# Reshaping a nanobody's interface with Rpo3

The nanobody in this study covered a patch of β-strands and an adjoining helix on Rpo3, a subunit of DNA-directed RNA polymerase from Pyrobaculum islandicum. The patch offered an exposed strand edge and hydrophobic side chains bordered by charges. All structures and binding effects were computed rather than measured.

Target sequence: MPKATIVEKTPLFLKAVIEGAYPSLVNSIRRVIISELPVMAIDYVVIVSNTSVMYDEMLAHRLGLVPLTTPLQALPPIEDCETGLVDPSECTVRLMLQINAESDKIVYSGDLVSERPDVVPVYKDIPIVKLVKGQSIILEAYAKLGRAKEHAKWQAALASYYYYPRIKVLDEKCKEECKDICKELTNPFECTFNKAWTCRDICGDRLIVEWDRYKYVFWVESFGNYDVETALREAFRILKKKFSDFITTLTQKAGSLVETKV

Starting nanobody: QVQLVETGGGLVQPGGSLRLSCTASGFTFSSYAMNWVRQAPGKGLEWLSGISGSGGSTDYADSVKGRFTISRDNAKNTLYLQMNSLQPDDTAVYFCARRTTYTYSGDKIKIYYFDYWGQGTQVTVSS

A model of the two together, with the target as the first chain:
């Protein structure tokens, strides 16, 4: 039975020890987190006026990289948008940028005015462009849900894992010889699996690195579109759907001889 | 030949109402999102409102939300802006503008423009 022990948890970061899971499951969750989580990002713009020194394509590019808060519970599921089950207008969010500079100023991400108070720039202080007196930027920006596998602007989080190292120090001199790599050889959260093997290369037989094939240190870092708990819940939902769809395919292909629960 | 012609501007007292019309020709009107933009004397452009080709989706700038209503009649190729509770700072030339249906791709961000504008109609709000 898989077990998780929290080592560190903030709204945007989680580190945990995972025990009793196959590497394939742990890696599957990691890959879903990195590439398949949906977030809102600006997908197109309608430019009314841009008299700044920044050309339109660069301006649009910078706007596309502004992370947006993503209330997954209040938005249509991305699958419904992709299949057309909902009107396309329900799957987009408009953000307006209307600046007429009366003096020299920097336009920030926070100057975007969203039609939805729950879909706004995660950070309000990202500089976009500097305007001098008399310049203007007037545009509509339209955001939609997307996944990092389509484009990096939709990346929601980073995740990784390593085998939980157990280190036996047979000669205390190894601690000094490896201090630049691992300050605490027996701390699996500082002396990670790879660092432990690097120290093994230095110390030879005076250092033993052991590990359990089914024990890992797993971590997730959210980019702020939503907290790490939401990211993890969505990752498991996606993975569960993948298995459910696979089982449905198998039972339909197996024919009428077996009745199944769907 | 694409043409957009605004009508319905004029002089109105504060608190009054006007309805602007924009008659479109030379293109399939229902295929294009349409917009209203104004320019006050000595000021820059101000986007006011937009409406989808079907009329099912509308957007408004905060400065006019609740006072102005955009609508369209695709059978008559006409765009409308109903303006209520007009104040002196609403004095401007009002333009209708067509949004492009195609995109320019740069780094996976599509870019649209307003490719055709009407000549504008003057709205003056004064006592």
């Amino acid at each position: 039975m898989p077990k998780a022990t929290i080592v560190e948890k903030t709204p945007l970061f989680l580190k945990a020890v995972i025990e009793g899971a196959y590497p394939s499951l742990v890696n599957s969750i990691r890959r879903v987190i990195i590439s398949e989580l949906p977030v809102m990002a600006i997908d197109y713009v309608v430019i009314v006026s841009n008299t700044s020194v920044m050309y339109d394509e660069m301006l649009a590019h910078r706007l596309g990289l502004v992370p947006l808060t993503t209330p997954l519970q209040a938005l249509p599921p991305i699958e419904d948008c992709e299949t057309g089950l909902v009107d396309p207008s329900e799957c987009t969010v408009r953000l307006m940028l209307q600046i007429n500079a009366e003096s020299d100023k920097i336009v920030y991400s926070g100057d975007l005015v969203s039609e939805r108070p729950d879909v706004v720039p995660v950070y309000k202080d990202i500089p976009i462009v500097k305007l001098v007196k008399g310049q203007s930027i007037i545009l509509e920006a339209y955001a939609k849900l997307g996944r990092a596998k389509e484009h990096a602007k939709w990346q929601a989080a980073l995740a990784s894992y390593y085998y939980y190292p157990r280190i036996k120090v047979l000669d205390e001199k190894c601690k000094e010889e490896c201090k630049d790599i691992c300050k605490e050889l027996t701390n699996p959260f500082e002396c990670t699996f790879n660092k432990a093997w690097t120290c093994r290369d230095i110390c030879g037989d005076r250092l033993i690195v052991e590990w359990d094939r089914y024990k890992y240190v797993f971590w997730v870092e959210s980019f702020g579109n939503y907290d790490v708990e939401t990211a993890l819940r969505e990752a498991f939902r996606i993975l569960k759907k993948k298995f459910s769809d696979f089982i449905t395919t198998l039972t339909q292909k197996a024919g009428s001889l077996v009745e199944t629960k769907v | 030949q694409v043409q957009l012609v605004e009508t319905g501007g004029g002089l109105v007292q504060p608190g009054g109402s006007l309805r602007l019309s924009c008659t479109a020709s030379g293109f399939t009107f229902s295929s294009y999102a349409m917009n209203w933009v104004r320019q006050a004397p000595g000021k820059g452009l101000e986007w006011l409102s937009g409406i989808s080709g079907s009329g099912g989706s509308t957007d408004y700038a905060d400065s006019v939300k609740g006072r102005f209503t955009i609508s369209r009649d695709n059978a008559k190729n006409t765009l409308y802006l109903q303006m209520n509770s007009l104040q002196p700072d609403d004095t401007a030339v009002y333009f209708c503008a067509r949004r492009t249906t195609y995109t320019y791709s740069g780094d996976k961000i599509k870019i649209y423009y307003f490719d055709y504008w009407g000549q504008g109609t003057q709205v003056t709000v004064s006592s």

Numbering ran sequentially along each chain, without an antibody scheme. The nanobody's CDR3 paired its backbone with target Asp43, Val45 and Ile47, while its framework Trp47 and CDR2 Asp59 covered the area around target Arg94.

## The sheet face and the CDR3 loop

Trial 1, G50R/T103E/D107S, left predicted binding about the same. In CDR2, Arg50 reached where glycine could not, forming a salt bridge with target Glu140 and a hydrogen bond with target Tyr142. In CDR3, position 103 had no lasting contact and 107 remained peripheral. The new bonds brought no net benefit in this combination, so the starting design remained the current lead.

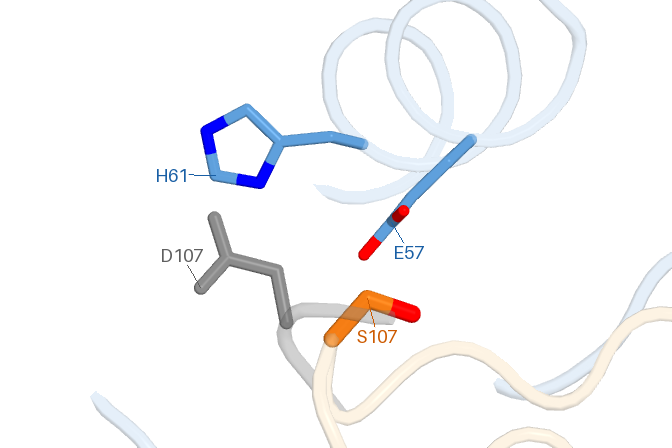
D107S near target Glu57 and His61, with the old side chain gray, the new one orange and target residues blue. Throughout, dashed lines are the polar contacts of just the one model drawn; the text goes by what most predictions agree on, which may be fewer bonds.

Trial 2, N35H/T103E/D107S, was predicted to destabilize the complex severely. The nanobody could not be placed reliably. Both CDR3 mutations had been tolerated in trial 1, which cast suspicion on CDR1: Asn35 had only grazed target Glu140, and a bulkier histidine may not have fitted there.

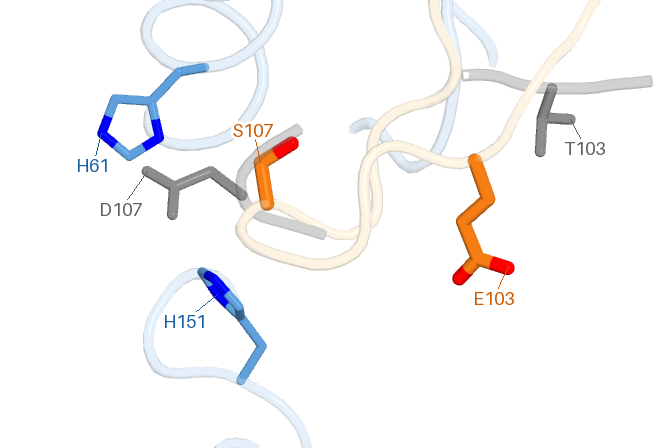
D107S and T103E, shown with target His61 and His151.

## The paired strands

For trial 3, D59Q/D107T/Y112D, the predicted effect was strongly negative. No dependable binding arrangement emerged. Binder Tyr112 had rested against target Tyr44 and Val46 while pairing through its backbone, and aspartate, short, charged and a poor strand former, plausibly suited neither role. The charge that linked binder Asp59 to target Arg94 was removed too, so the cause remained uncertain.

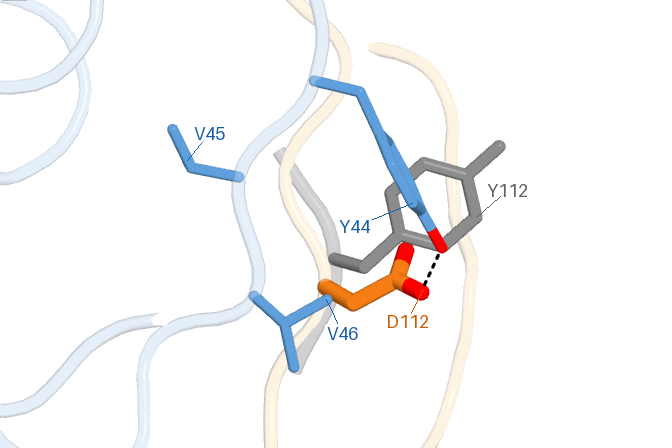
Y112D beside target Tyr44, Val45 and Val46.

The variant in trial 4, D59M/K108Y/K110V/Y112I/F114M, was predicted to bind more weakly. Backbone hydrogen bonds survived at binder positions 108, 110 and 112. However, Met59 gave up the salt bridge to target Arg94, Met114 no longer reached target Val46, and binder Trp47 lost its contacts with target Arg94 and Glu140. These losses may have outweighed new salt bridges elsewhere.

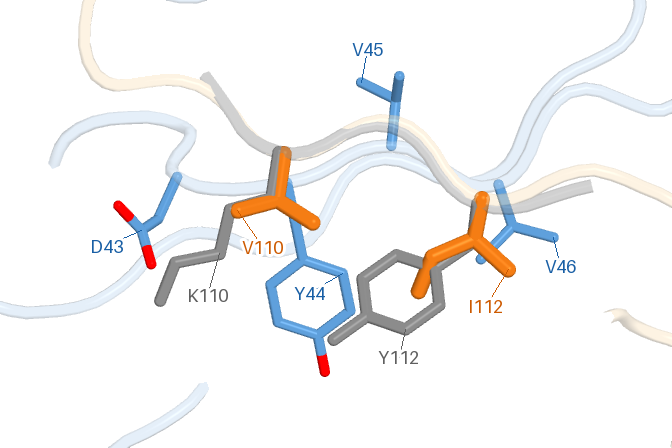
Y112I and K110V along target Asp43, Tyr44, Val45 and Val46.

## The rim beside the helix

Trial 5, G50R/R99T/Y102R/S105E/D107N, was predicted to stabilize the complex slightly, and became the current lead. Binder Arg50 again bonded to target Glu140 and Tyr142, and the neutral Asn107 settled against target His61, which aspartate had only brushed. In CDR3, the shorter Thr99 made less contact with target Val46, while positions 102 and 105 stayed out of the interface. No single mutation could be credited.

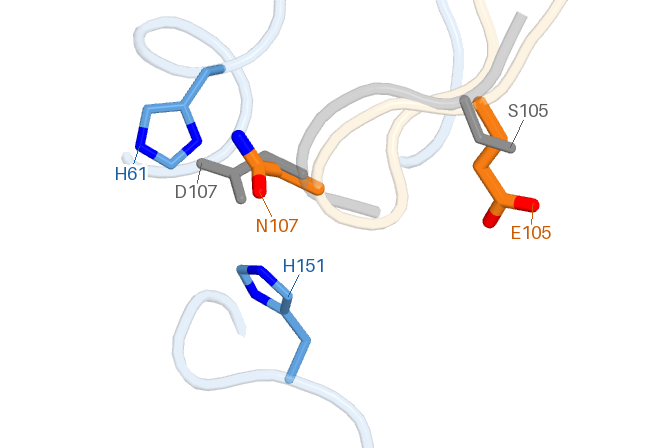
D107N and S105E, shown with target His61 and His151.

In trial 6, E105S/N107S/K110Y had a negative predicted effect. Binder Ser105 made no lasting contact, Ser107 still met target His61, and Tyr110 preserved the strand pairing, although Trp47 lost touch with target Val48. Removing a positive charge near target Asp43 may have mattered, but the current lead showed no salt bridge there.

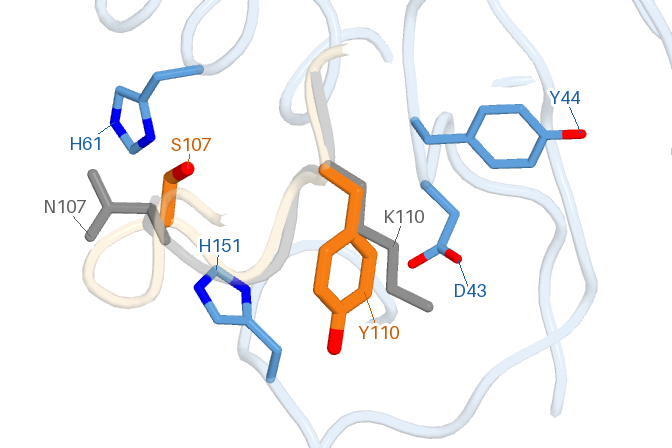
K110Y and N107S with target Asp43, Tyr44, His61 and His151.

Trial 7, T103E/E105S/N107Y, gave a design predicted to bind more tightly, and all three mutations were kept. Binder Tyr107 lay against target His61 as asparagine had, Ser105 skimmed target Glu57, and Glu103 found no regular partner. Elsewhere, binder Lys110 gained a salt bridge to target Asp43, while Trp47 and Tyr104 each shed a contact. The benefit may therefore have been indirect.

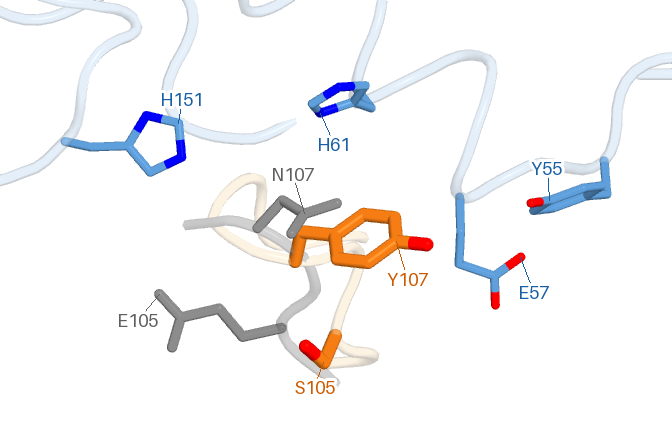
N107Y and E105S with target Tyr55, Glu57, His61 and His151.

Y107H, alone in trial 8, was predicted to be roughly neutral, and tyrosine stayed. Histidine lost the contact with target His61, suggesting that this contact contributed little.

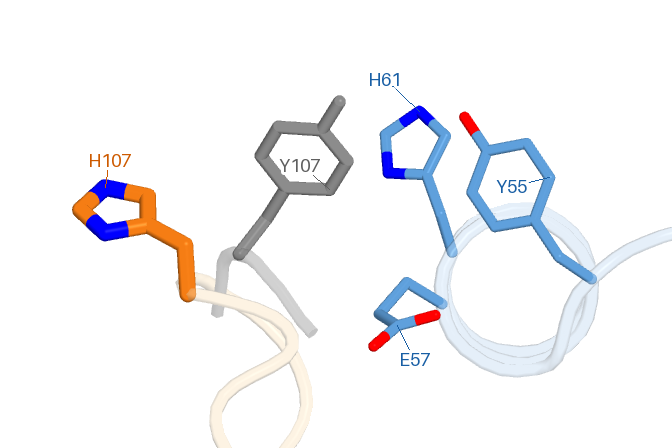
Y107H near target Tyr55, Glu57 and His61.

## The CDR3 strand and its base

Trial 9, D59Y/T99R/F114Y, made little difference to predicted binding and was not adopted. Tyr59 leaned on target Arg94 and removed a negative charge near target Glu115. Arg99 restored fuller contact with target Val46, and Tyr114 added a hydrogen bond to target Glu140. These plausible gains either were small or were offset by costs that the contacts did not reveal.

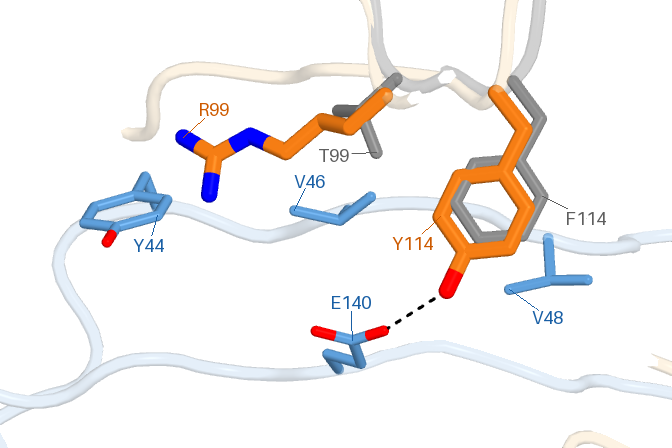
F114Y and T99R with target Tyr44, Val46, Val48 and Glu140.

With K110I/Y112M in trial 10, the nanobody was predicted to bind far more weakly. Its position was too uncertain to read new contacts. Isoleucine could not replace the salt bridge from binder Lys110 to target Asp43, and methionine lacked the flat ring that had covered target Tyr44 and Val46. Either loss, or both, could have been responsible.

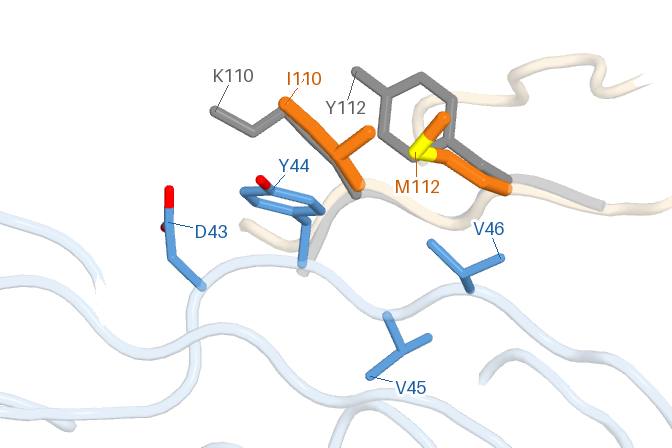
Y112M and K110I beside target Asp43, Tyr44, Val45 and Val46.

The predicted effect of trial 11, S31D/F114Y, was positive, making it the current lead. Tyr114 kept phenylalanine's contacts with target Val46 and Val48 and added a hydrogen bond to target Glu140. Position 31 in CDR1 had no persistent contact before or after. Tyrosine was thus the likelier contributor, although it was never tested alone and had brought no net gain with its companions in trial 9.

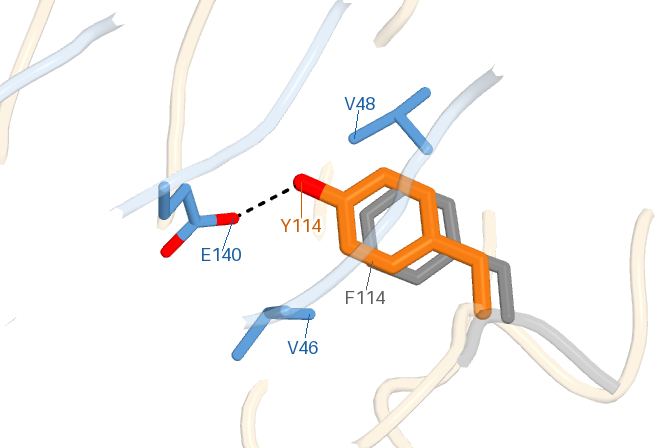
F114Y with target Val46, Val48 and Glu140.

## The charged edge and the hydrophobic center

Trial 12, D59Y/Y104W/Y107T, was predicted to destabilize the complex slightly. Tyr59 stayed against target Arg94 but lost aspartate's salt bridge. In CDR3, Trp104 brushed target Glu57 and Thr107 sat against it, where neither position had held a contact in the current lead. Since D59Y had also appeared in a neutral trial, it could not simply be blamed.

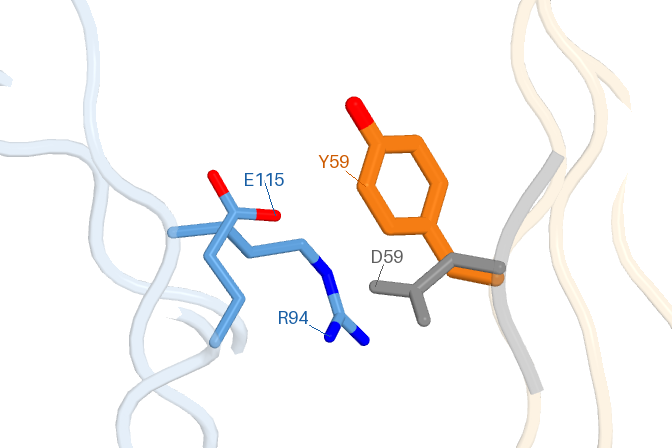
D59Y near target Arg94 and Glu115.

Trial 13 introduced only I111Y, and weaker binding was predicted. Tyrosine touched the same target residues as isoleucine: Val45, Ile47, Asp56, Glu57 and Ala60. Nearby, however, binder Ile109 lost its contacts with target Tyr44, Gly64 and Lys153. The larger ring probably fitted poorly between strand and helix and shifted the loop, a cost that new contacts from binder Arg50 and Tyr107 did not repay.

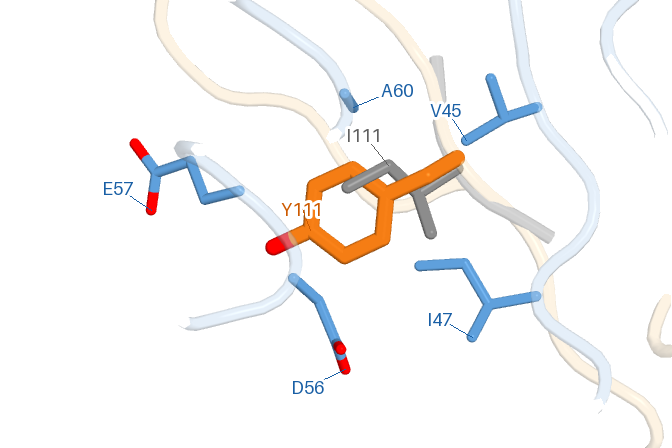
I111Y among target Val45, Ile47, Asp56, Glu57 and Ala60.

In trial 14, D59Y/S105A left predicted stability essentially unchanged, and the current lead stood. Ala105 grazed target Glu57 just as serine had. Tyr59 again touched target Arg94 without a salt bridge, suggesting that this charge pair was replaceable.

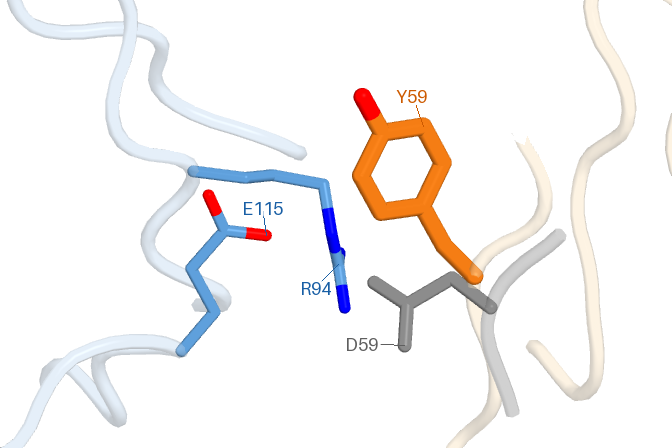
D59Y shown with target Arg94 and Glu115.

## The interface as a whole

The best design came from trial 11 and carried S31D/G50R/R99T/Y102R/T103E/D107Y/F114Y. It was predicted to bind far more tightly than the starting nanobody, with a confidently modelled interface.

Final nanobody: QVQLVETGGGLVQPGGSLRLSCTASGFTFSDYAMNWVRQAPGKGLEWLSRISGSGGSTDYADSVKGRFTISRDNAKNTLYLQMNSLQPDDTAVYFCARTTTREYSGYKIKIYYYDYWGQGTQVTVSS

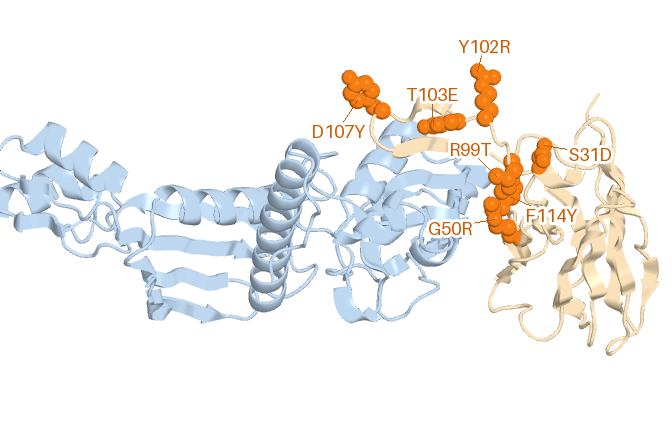
The final complex, with the target pale blue, the binder pale orange and side chains that differ from the start as orange spheres.

Overall, the predictions favored a CDR3 strand paired with target residues 43 to 47 and lined with well-matched side chains. On the binder, that meant aliphatic Ile109 and Ile111 toward the helix, positive Lys110 beside target Asp43, and aromatic Tyr112 over target Tyr44 and Val46. Binder Tyr113, never varied, hydrogen bonded to target Asp56. The favored design also met target Glu140 with Arg50 and Tyr114, though neither mutation was isolated.

Binder positions 59, 105 and 107 appeared more permissive. The predictions argued against a bulky ring at binder position 111 and, less certainly because the mutations came in groups, against histidine at 35, losing the charge at 110 or losing the ring at 112.